Researcher: The target is a SLOG family protein from an unclassified Microcoleus, possibly a single domain of it.

Target sequence: MYSPKLELLDYKIAIDREIHAQPELKEYNTAFFTGHRGVGQSVVKPINKLINMAISHGVTEFFSGMAIGTDLLAAEILTDRHLPWKAITPCPYQCIKWEKTHQNAYWQLLRSADAEIRISENYTPTCMMERNAYMVKHADLCLAVWDGRSNGGTYQTLKMARKAKKLIFAYNPQSNSFRTIDDHL

Starting minibinder: QISTIVRAIIARIRRILAKNKGDKEFQKLALILFKVAENLDSINPDSLKDIIKEMEEKLKKSGNPEVKRKVMFYLKTILYDLKFMEDDDDDDDQ

Predicted starting complex, target first:
């Protein structure tokens, strides 16, 4: 709601207030996703909320590791919303052993990414961990779909993120709740 | 009614526009958002949507492409967030 006739004094006061009310803000430019593989459509709305939370903190670019579940759902949502994102892939043909429908989705989404950053030219036993470490190192913020378990790949990535002092916005699909993690997991 | 996410995005747009002292159109848009921010507790979401769409159109005329792109990005995110809250798929046969 705005007045079509703004007084000159009101205009000057508004500008002065904006200049003086500019507190130092932590800027988060890039966010990455991590999360459980065994999730489906029920986390789509929570992922959208995580994305909007990231944007409200200054994020303008996203990373997806392209894994089944959280990563692919996030990539699909980012593509549908026309939000800038990069695929951070561990190796060529990451999806080679997946079911055909997941392979088709993978290739379609990879073509939709603004760029691909491929960690290794070939599969190696550590390429998935290295891909996760790359995302932790090069993103400012972590967006997680995590049920709170203290095991598995999602937990290990979250430990890396906290060791690197990266803020985490997490959705717990078991409790249907959101958590901001800026200290211990 | 207006989410804390939308409130935070509006604050970011205001900061971006206010820091662009050399563009009178950006300063006018900043003033509009200042008035919107002061009334967020009472503003109708449909009215906010209309104001944001009007700002998008006015922004197309400004000359600084980097600032225009950033502000447009945030305006579109607000519109998406308002539309997301109006999603009828959850109210129907689901």
């Amino acid at each position: 709601m705005y007045s079509p006739k703004l007084e000159l004094l009101d205009y000057k006061i508004a500008i002065d207030r904006e200049i003086h009310a500019q507190p130092e803000l932590k800027e988060y430019n890039t966010a990455f996703f991590t999360g459980h593989r065994g999730v489906g459509q029920s986390v789509v709305k929570p992922i959208n909320k995580l994305i909007n939370m990231a944007i409200s903190h200054g994020v303008t670019e996203f990373f997806s590791g392209m894994a089944i579940g959280t990563d692919l759902l996030a990539a699909e949502i980012l593509t549908d919303r026309h939000l800038p994102w990069k695929a951070i892939t561990p190796c060529p043909y990451q999806c080679i052993k997946w079911e055909k429908t997941h392979q088709n989705a993978y290739w379609q989404l990879l073509r939709s990414a603004d760029a691909e950053i491929r960690i290794s030219e070939n599969y190696t036993p550590t390429c998935m961990m290295e891909r996760n470490a790359y995302m932790v190192k090069h993103a400012d913020l972590c967006l997680a779909v995590w049920d709170g378990r203290s095991n598995g790949g999602t937990y290990q990535t979250l430990k890396m993120a906290r060791k690197a002092k990266k803020l985490i916005f997490a959705y717990n699909p078991q409790s249907n709740s959101f958590r901001t993690i800026d200290d211990h997991l | 009614q207006i989410s804390t996410i939308v409130r935070a995005i509006i604050a970011r747009i205001r900061r971006i526009l206010a820091k662009n002292k050399g563009d009178k159109e950006f300063q006018k848009l900043a003033l509009i958002l200042f008035k919107v921010a002061e009334n967020l507790d009472s503003i109708n979401p449909d009215s906010l949507k209309d104001i944001i769409k009007e700002m998008e159109e006015k922004l197309k005329k400004s000359g600084n492409p980097e600032v225009k792109r950033k502000v447009m990005f945030y305006l579109k995110t607000i519109l998406y967030d308002l539309k997301f809250m109006e999603d009828d798929d959850d109210d129907d046969d689901q």

Modeller: Every structure and binding outcome here is a computational estimate, and none has been measured.

Researcher: The first trial swaps binder residues as follows: p.Ile5Leu + p.Glu54Phe + p.Tyr80Arg. What happens?

Modeller: Predicted affinity is lower, and the complex cannot be modelled reliably. In the starting design, Ile5 rests against target Asn52 and Met53, while Tyr80 hydrogen-bonds to target Asn48 and leans on Arg81. Arginine might be repelled there, but no single swap can be blamed.

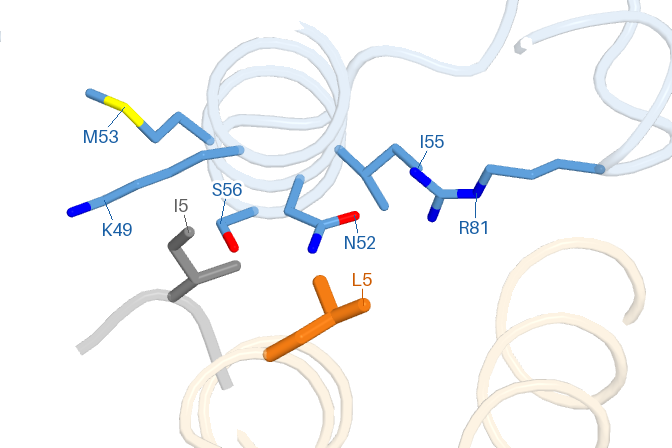
Binder p.Ile5Leu near target Asn52 and Met53, with the old side chain gray, the new one orange and target residues blue. Only one of the repeated predictions is pictured each time, with dashes for its possible hydrogen bonds; the description keeps to bonds found in a majority of the models.

Researcher: What about p.Arg15Phe + p.Ile32Leu + p.Glu54Ile?

Modeller: Predicted affinity is about the same, so the starting design remains the running best. Phenylalanine touches target Leu25 just as arginine does, and binder positions 32 and 54 make no lasting contact before or after.

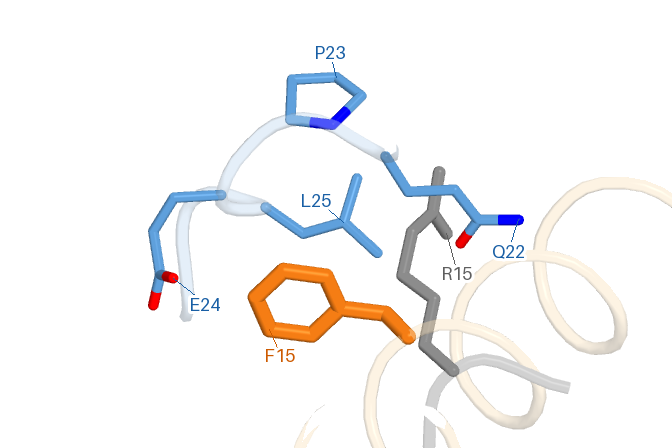
Binder p.Arg15Phe beside target Glu24 and Leu25.

Researcher: And p.Glu54Tyr + p.Phe73Arg + p.Phe84Glu?

Modeller: That gives lower predicted affinity and an uncertain pose. Phe73 normally covers target Ile55, Thr60 and Leu83, and Phe84 lies against target Lys45 and Asn48. Both rings become charged side chains, which probably suits the greasy patch under Phe73 especially badly.

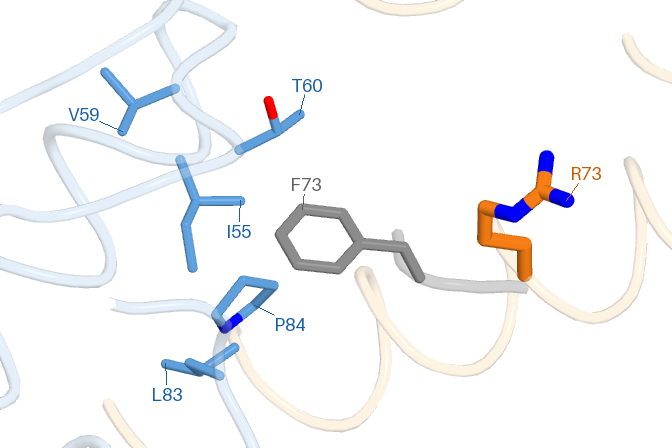
Binder p.Phe73Arg, overlaid on the earlier pose, near target Ile55, Thr60 and Leu83.

Researcher: How does p.Arg14Lys + p.Glu54Val fare?

Modeller: Predicted affinity is essentially unchanged, and neither swap is kept. Lysine preserves the salt bridge to target Glu18, suggesting that either positive side chain serves. Val54, like the glutamate, stays out of the interface.

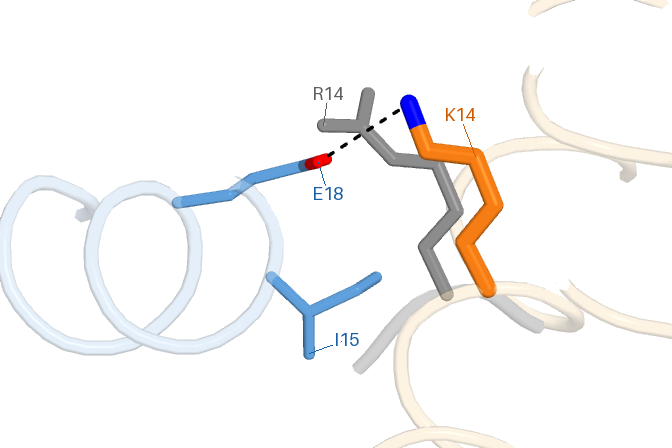
Binder p.Arg14Lys with target Ile15 and Glu18.

Researcher: Next is p.Arg15Leu + p.Asp81His + p.Phe84Glu.

Modeller: Predicted affinity is lower, with no dependable pose. These swaps disturb Arg15 on target Leu25, the hydrogen bond from Asp81 to target Asn52, and the Phe84 ring. Glutamate at 84 features in another loss, but again with other swaps.

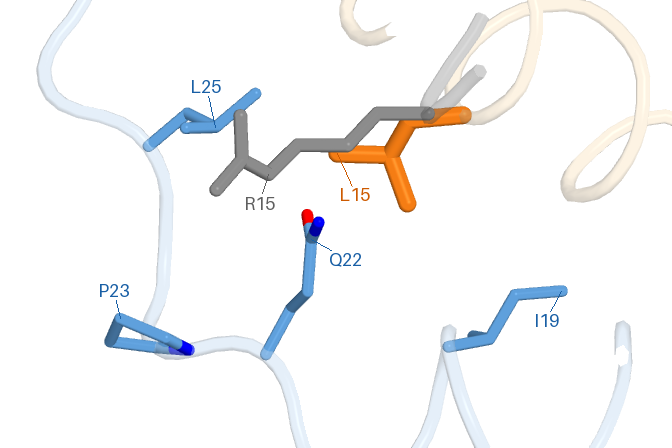
Binder p.Arg15Leu near target Ile19 and Leu25.

Researcher: What comes of p.Arg12Thr + p.Ala18Leu + p.Glu54Lys?

Modeller: Lower predicted affinity, and the binder's placement is unclear. Arg12 forms a salt bridge with target Glu27 and hydrogen-bonds to the backbone of Ser56 and His57, a reach threonine is unlikely to match. Leucine could also crowd target Glu18, which Ala18 touches.

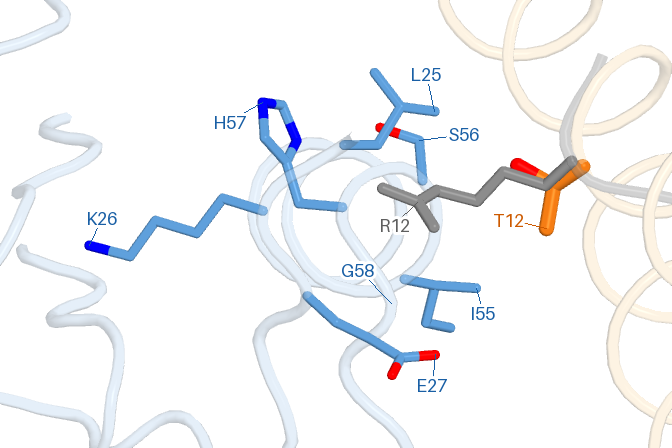
Binder p.Arg12Thr near target Glu27, Ser56 and His57.

Researcher: And p.Ala11Phe + p.Tyr74Phe + p.Thr77Asn?

Modeller: Predicted affinity is much higher, making this the running best. Where alanine has no regular partner, Phe11 reaches target Glu18 and Leu25. Positions 74 and 77 both stay on target Ile55, with Phe74 adding Gly58 and Asn77 a hydrogen bond to Arg81. More buried surface and the polar link plausibly help, though their shares are unknown.

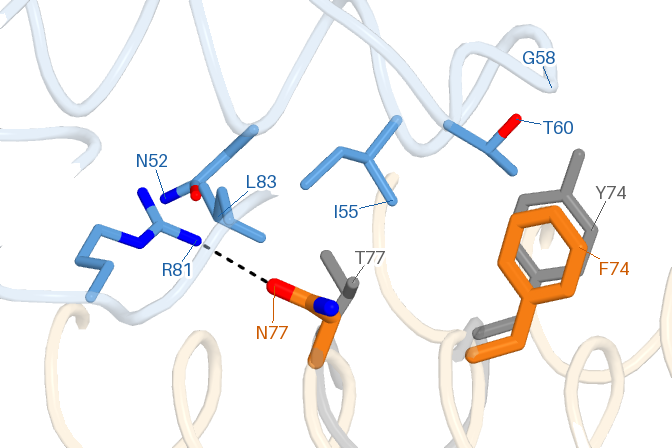
Binder p.Tyr74Phe + p.Thr77Asn around target Ile55, Gly58 and Arg81.

Researcher: From there, what does p.Phe11Tyr + p.Ala37Lys do?

Modeller: Predicted affinity is higher again, and both swaps join the running best. The ring at 11 keeps target Leu25 and trades Glu18 for Gln22, to which its hydroxyl hydrogen-bonds. Lys37 forms a salt bridge with target Glu18, beyond alanine's reach. Either could supply the gain.

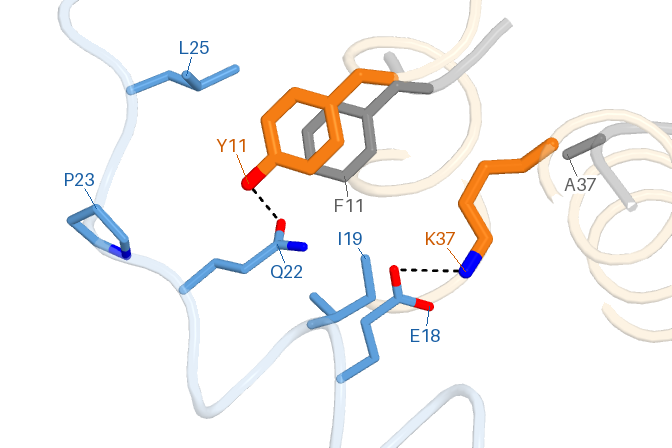
Binder p.Phe11Tyr + p.Ala37Lys with target Glu18, Gln22 and Leu25.

Researcher: How about p.Tyr11Phe + p.Phe34Tyr + p.Lys76Asn?

Modeller: Predicted affinity is far lower, and no trustworthy pose emerges. Position 11 gives up its hydroxyl, but phenylalanine is tolerated there earlier, and Lys76 only grazes the target. I suspect the hydroxyl added to Phe34, which sits on the largely nonpolar surface of target Tyr11 and Ile15.

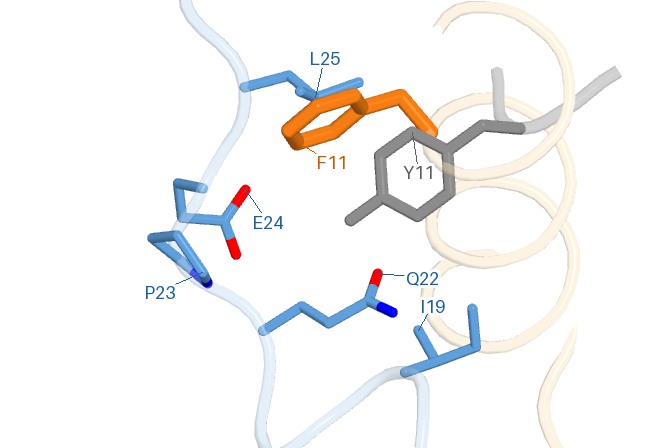
Binder p.Tyr11Phe, overlaid on the earlier pose, near target Gln22 and Leu25.

Researcher: What is the result of p.Arg14Glu + p.Tyr80His?

Modeller: The pair has lower predicted affinity. Glu14 touches target Ile15, but replaces the salt bridge to target Glu18 with a likely repulsion. His80 stays against target Arg81 and hydrogen-bonds to it, while losing tyrosine's bond to Asn48.

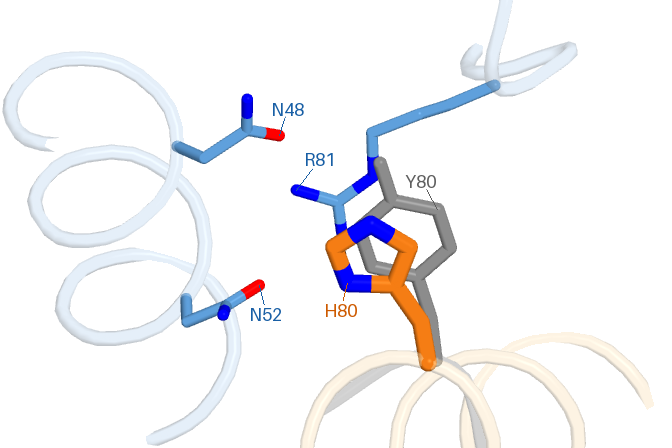
Binder p.Tyr80His with target Asn48 and Arg81.

Researcher: Then p.Lys35Met + p.Lys76Ala + p.Asn77Tyr?

Modeller: Much lower predicted affinity, with the pose in doubt. Both lysines merely brush the target, whereas Asn77 sits on target Ile55 and bonds to Arg81. A bulky ring may not fit that spot.

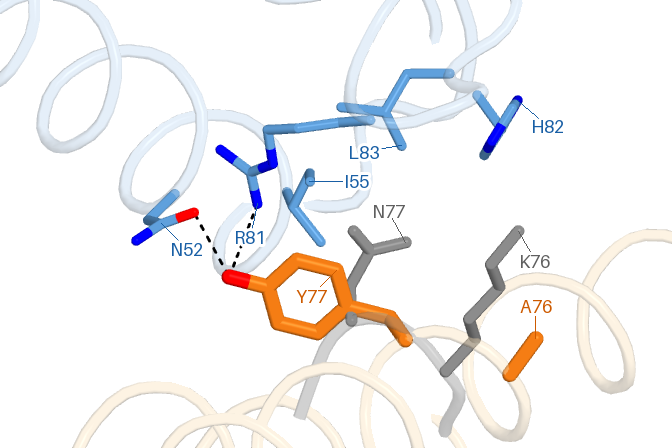
Binder p.Asn77Tyr + p.Lys76Ala near target Ile55, Arg81 and His82.

Researcher: What does p.Arg15Thr + p.Tyr80Val give?

Modeller: Predicted affinity is far lower. In the running best, Arg15 lies on target Ile19 and Leu25 and pairs with Glu24; threonine holds none of these. Val80 loses the bond to target Asn48 and scarcely reaches Arg81. Both replacements seem too short.

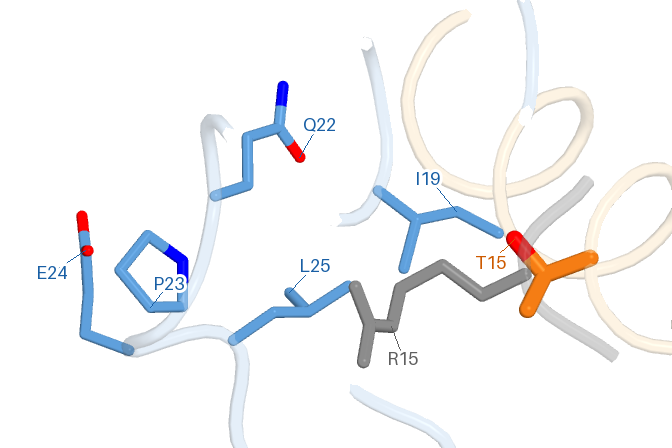
Binder p.Arg15Thr near target Ile19, Glu24 and Leu25.

Researcher: And p.Phe73Ile + p.Asn77Asp + p.Asp81Gly?

Modeller: Predicted affinity is sharply lower, without a credible pose. These positions line one face of the binder's fourth helix. Isoleucine probably covers less of target Ile55 and Leu83, and aspartate brings charge beside Ile55. Glycine removes the side chain that bonds to target Asn52 and may loosen the helix.

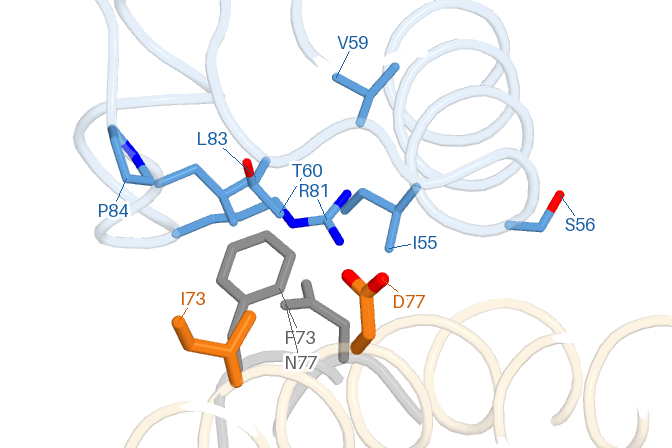
Binder p.Phe73Ile + p.Asn77Asp, overlaid on the earlier pose, near target Ile55, Arg81 and Leu83.

Researcher: How does p.Leu31Met + p.Asn77Arg compare?

Modeller: Its predicted affinity is much lower. Met31 keeps target Tyr11 and adds Leu8. Arg77 leaves target Ile55 for Leu83 and bonds to the backbone of Arg81 and His82, but brings its positive charge close to Arg81. Contacts along the binder's first helix shift too. Repulsion and rearrangement may outweigh the new contacts.

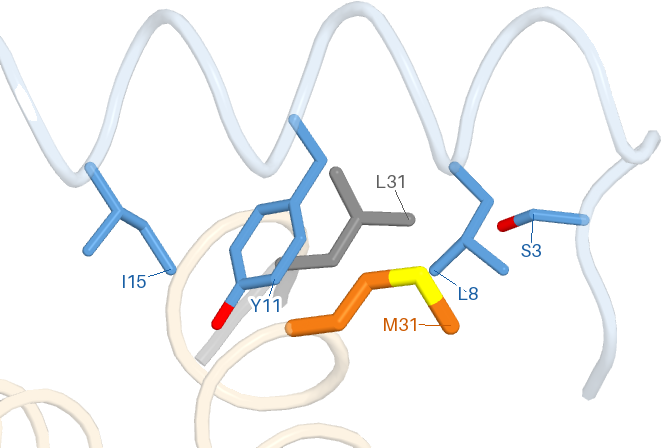
Binder p.Leu31Met with target Leu8 and Tyr11.

Researcher: What about p.Arg15Tyr + p.Ala30Lys + p.Asp81Asn?

Modeller: Predicted affinity is higher, so this becomes the running best. Asn81 retains the hydrogen bond to target Asn52 and also nestles against it, and Phe74 picks up target Thr60. Tyr15 keeps target Leu25 but gives up Ile19 and Glu24, while Lys30, like alanine, only skims target Ile15. Binder Arg12 also loses its salt bridge to target Glu27, so the contacts explain the gain only partly.

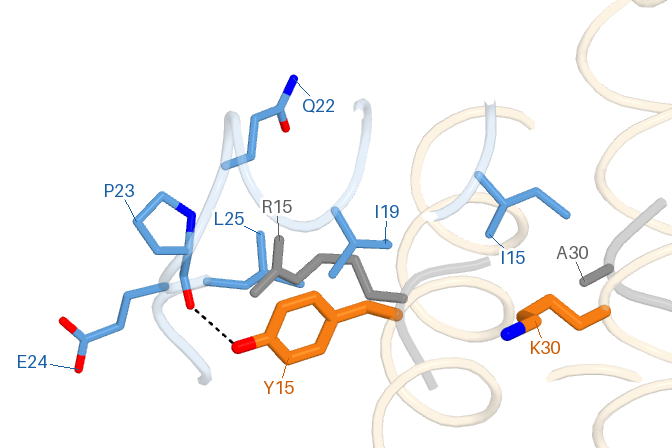
Binder p.Arg15Tyr + p.Ala30Lys near target Ile15, Glu24 and Leu25.

Researcher: Next comes p.Arg12His + p.Tyr15Ile + p.Asn77Trp.

Modeller: Predicted affinity is far lower, and the pose is unreliable. Histidine may fall short of the target Ser56 and His57 backbone that Arg12 holds, and isoleucine removes a ring from target Leu25. Tryptophan again puts bulk where the small Asn77 fits between target Ile55 and Arg81.

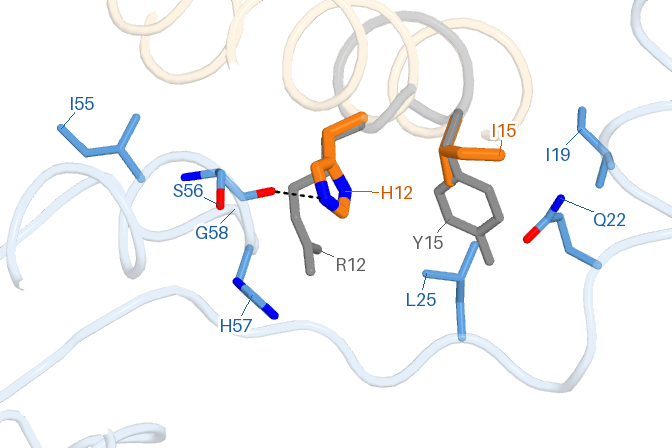
Binder p.Arg12His + p.Tyr15Ile near target Leu25, Ser56 and His57.

Researcher: And p.Tyr15Val + p.Phe74Tyr + p.Tyr80Asp?

Modeller: This has much lower predicted affinity. Val15 still touches target Leu25. Tyr74 keeps target Ile55 and bonds to the Gly58 backbone, but loses Thr60. Asp80 holds neither target Asn48 nor Arg81, despite a charge that could attract the arginine, which suggests that position 80 needs reach.

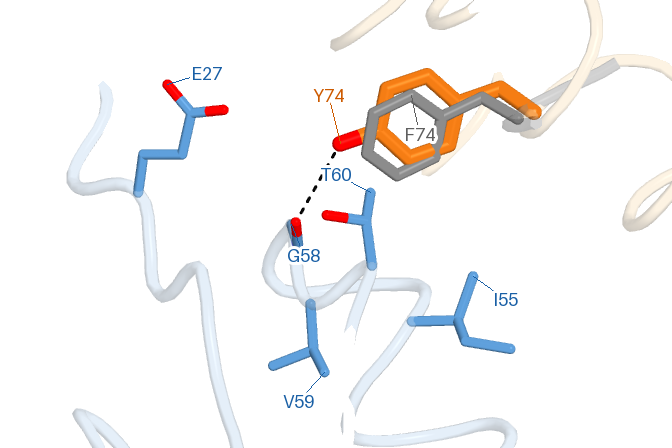
Binder p.Phe74Tyr with target Ile55, Gly58 and Thr60.

Researcher: What happens with p.Ile9Lys + p.Phe34Tyr + p.Asn81Ser?

Modeller: Predicted affinity is far lower, and the model settles on no convincing pose. Lysine puts charge where Ile9 meets target Ile55 and Ser56, and serine may not reach target Asn52. Tyr34 again adds a hydroxyl over target Tyr11, Ala14 and Ile15, though it is never tried alone.

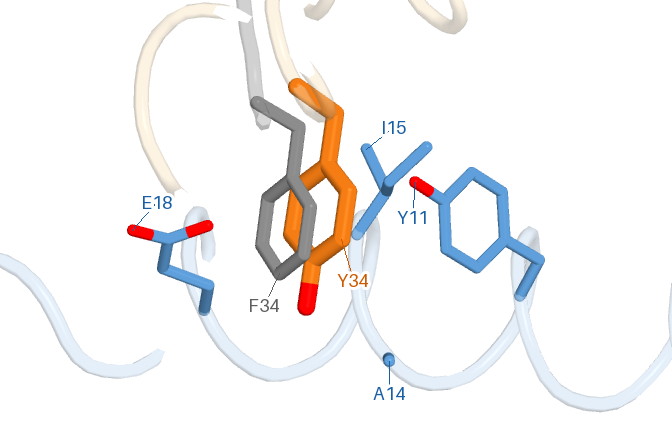
Binder p.Phe34Tyr near target Tyr11, Ala14 and Ile15.

Researcher: Which design is best overall?

Modeller: The one carrying p.Ala11Tyr + p.Arg15Tyr + p.Ala30Lys + p.Ala37Lys + p.Tyr74Phe + p.Thr77Asn + p.Asp81Asn. Its predicted affinity is much higher than the starting design's, and its interface is modelled with confidence.

Final sequence: QISTIVRAIIYRIRYILAKNKGDKEFQKLKLILFKVKENLDSINPDSLKDIIKEMEEKLKKSGNPEVKRKVMFFLKNILYNLKFMEDDDDDDDQ

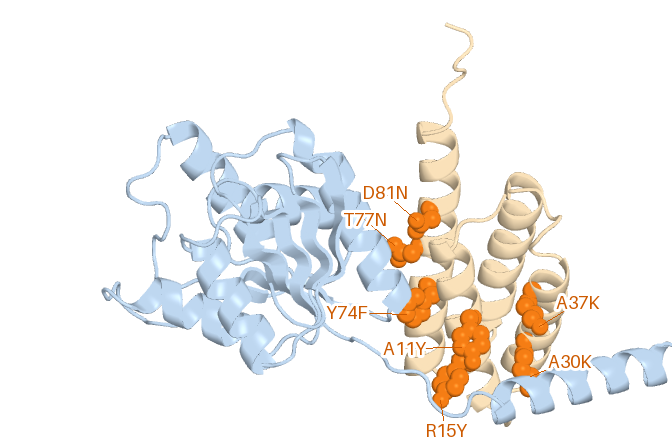
The final complex, with the target pale blue, the binder pale orange and side chains that differ from the start as orange spheres.

Researcher: So what does this target want from a binder?

Modeller: The predictions favor nonpolar cover around target Ile55, from binder Ile9, Phe73 and Phe74, and on target Tyr11 and Ile15, from Phe34 with Leu31 alongside. They favor rings at binder positions 11 and 15 against target Leu25, although arginine also serves at 15.

Around those patches, they favor Arg12 reaching the target's Ser56 and His57 backbone, and positive side chains at 14 and 37 facing target Glu18. Compact asparagines at 77 and 81 suit target Arg81 and Asn52, while Tyr80 spans target Asn48 and Arg81.

They disfavor charge on the nonpolar patches, like charges beside target Glu18 or Arg81, bulk at binder position 77, a hydroxyl at 34, and short side chains at 12, 15 or 80. Because every trial combines swaps, each of these preferences is an inference.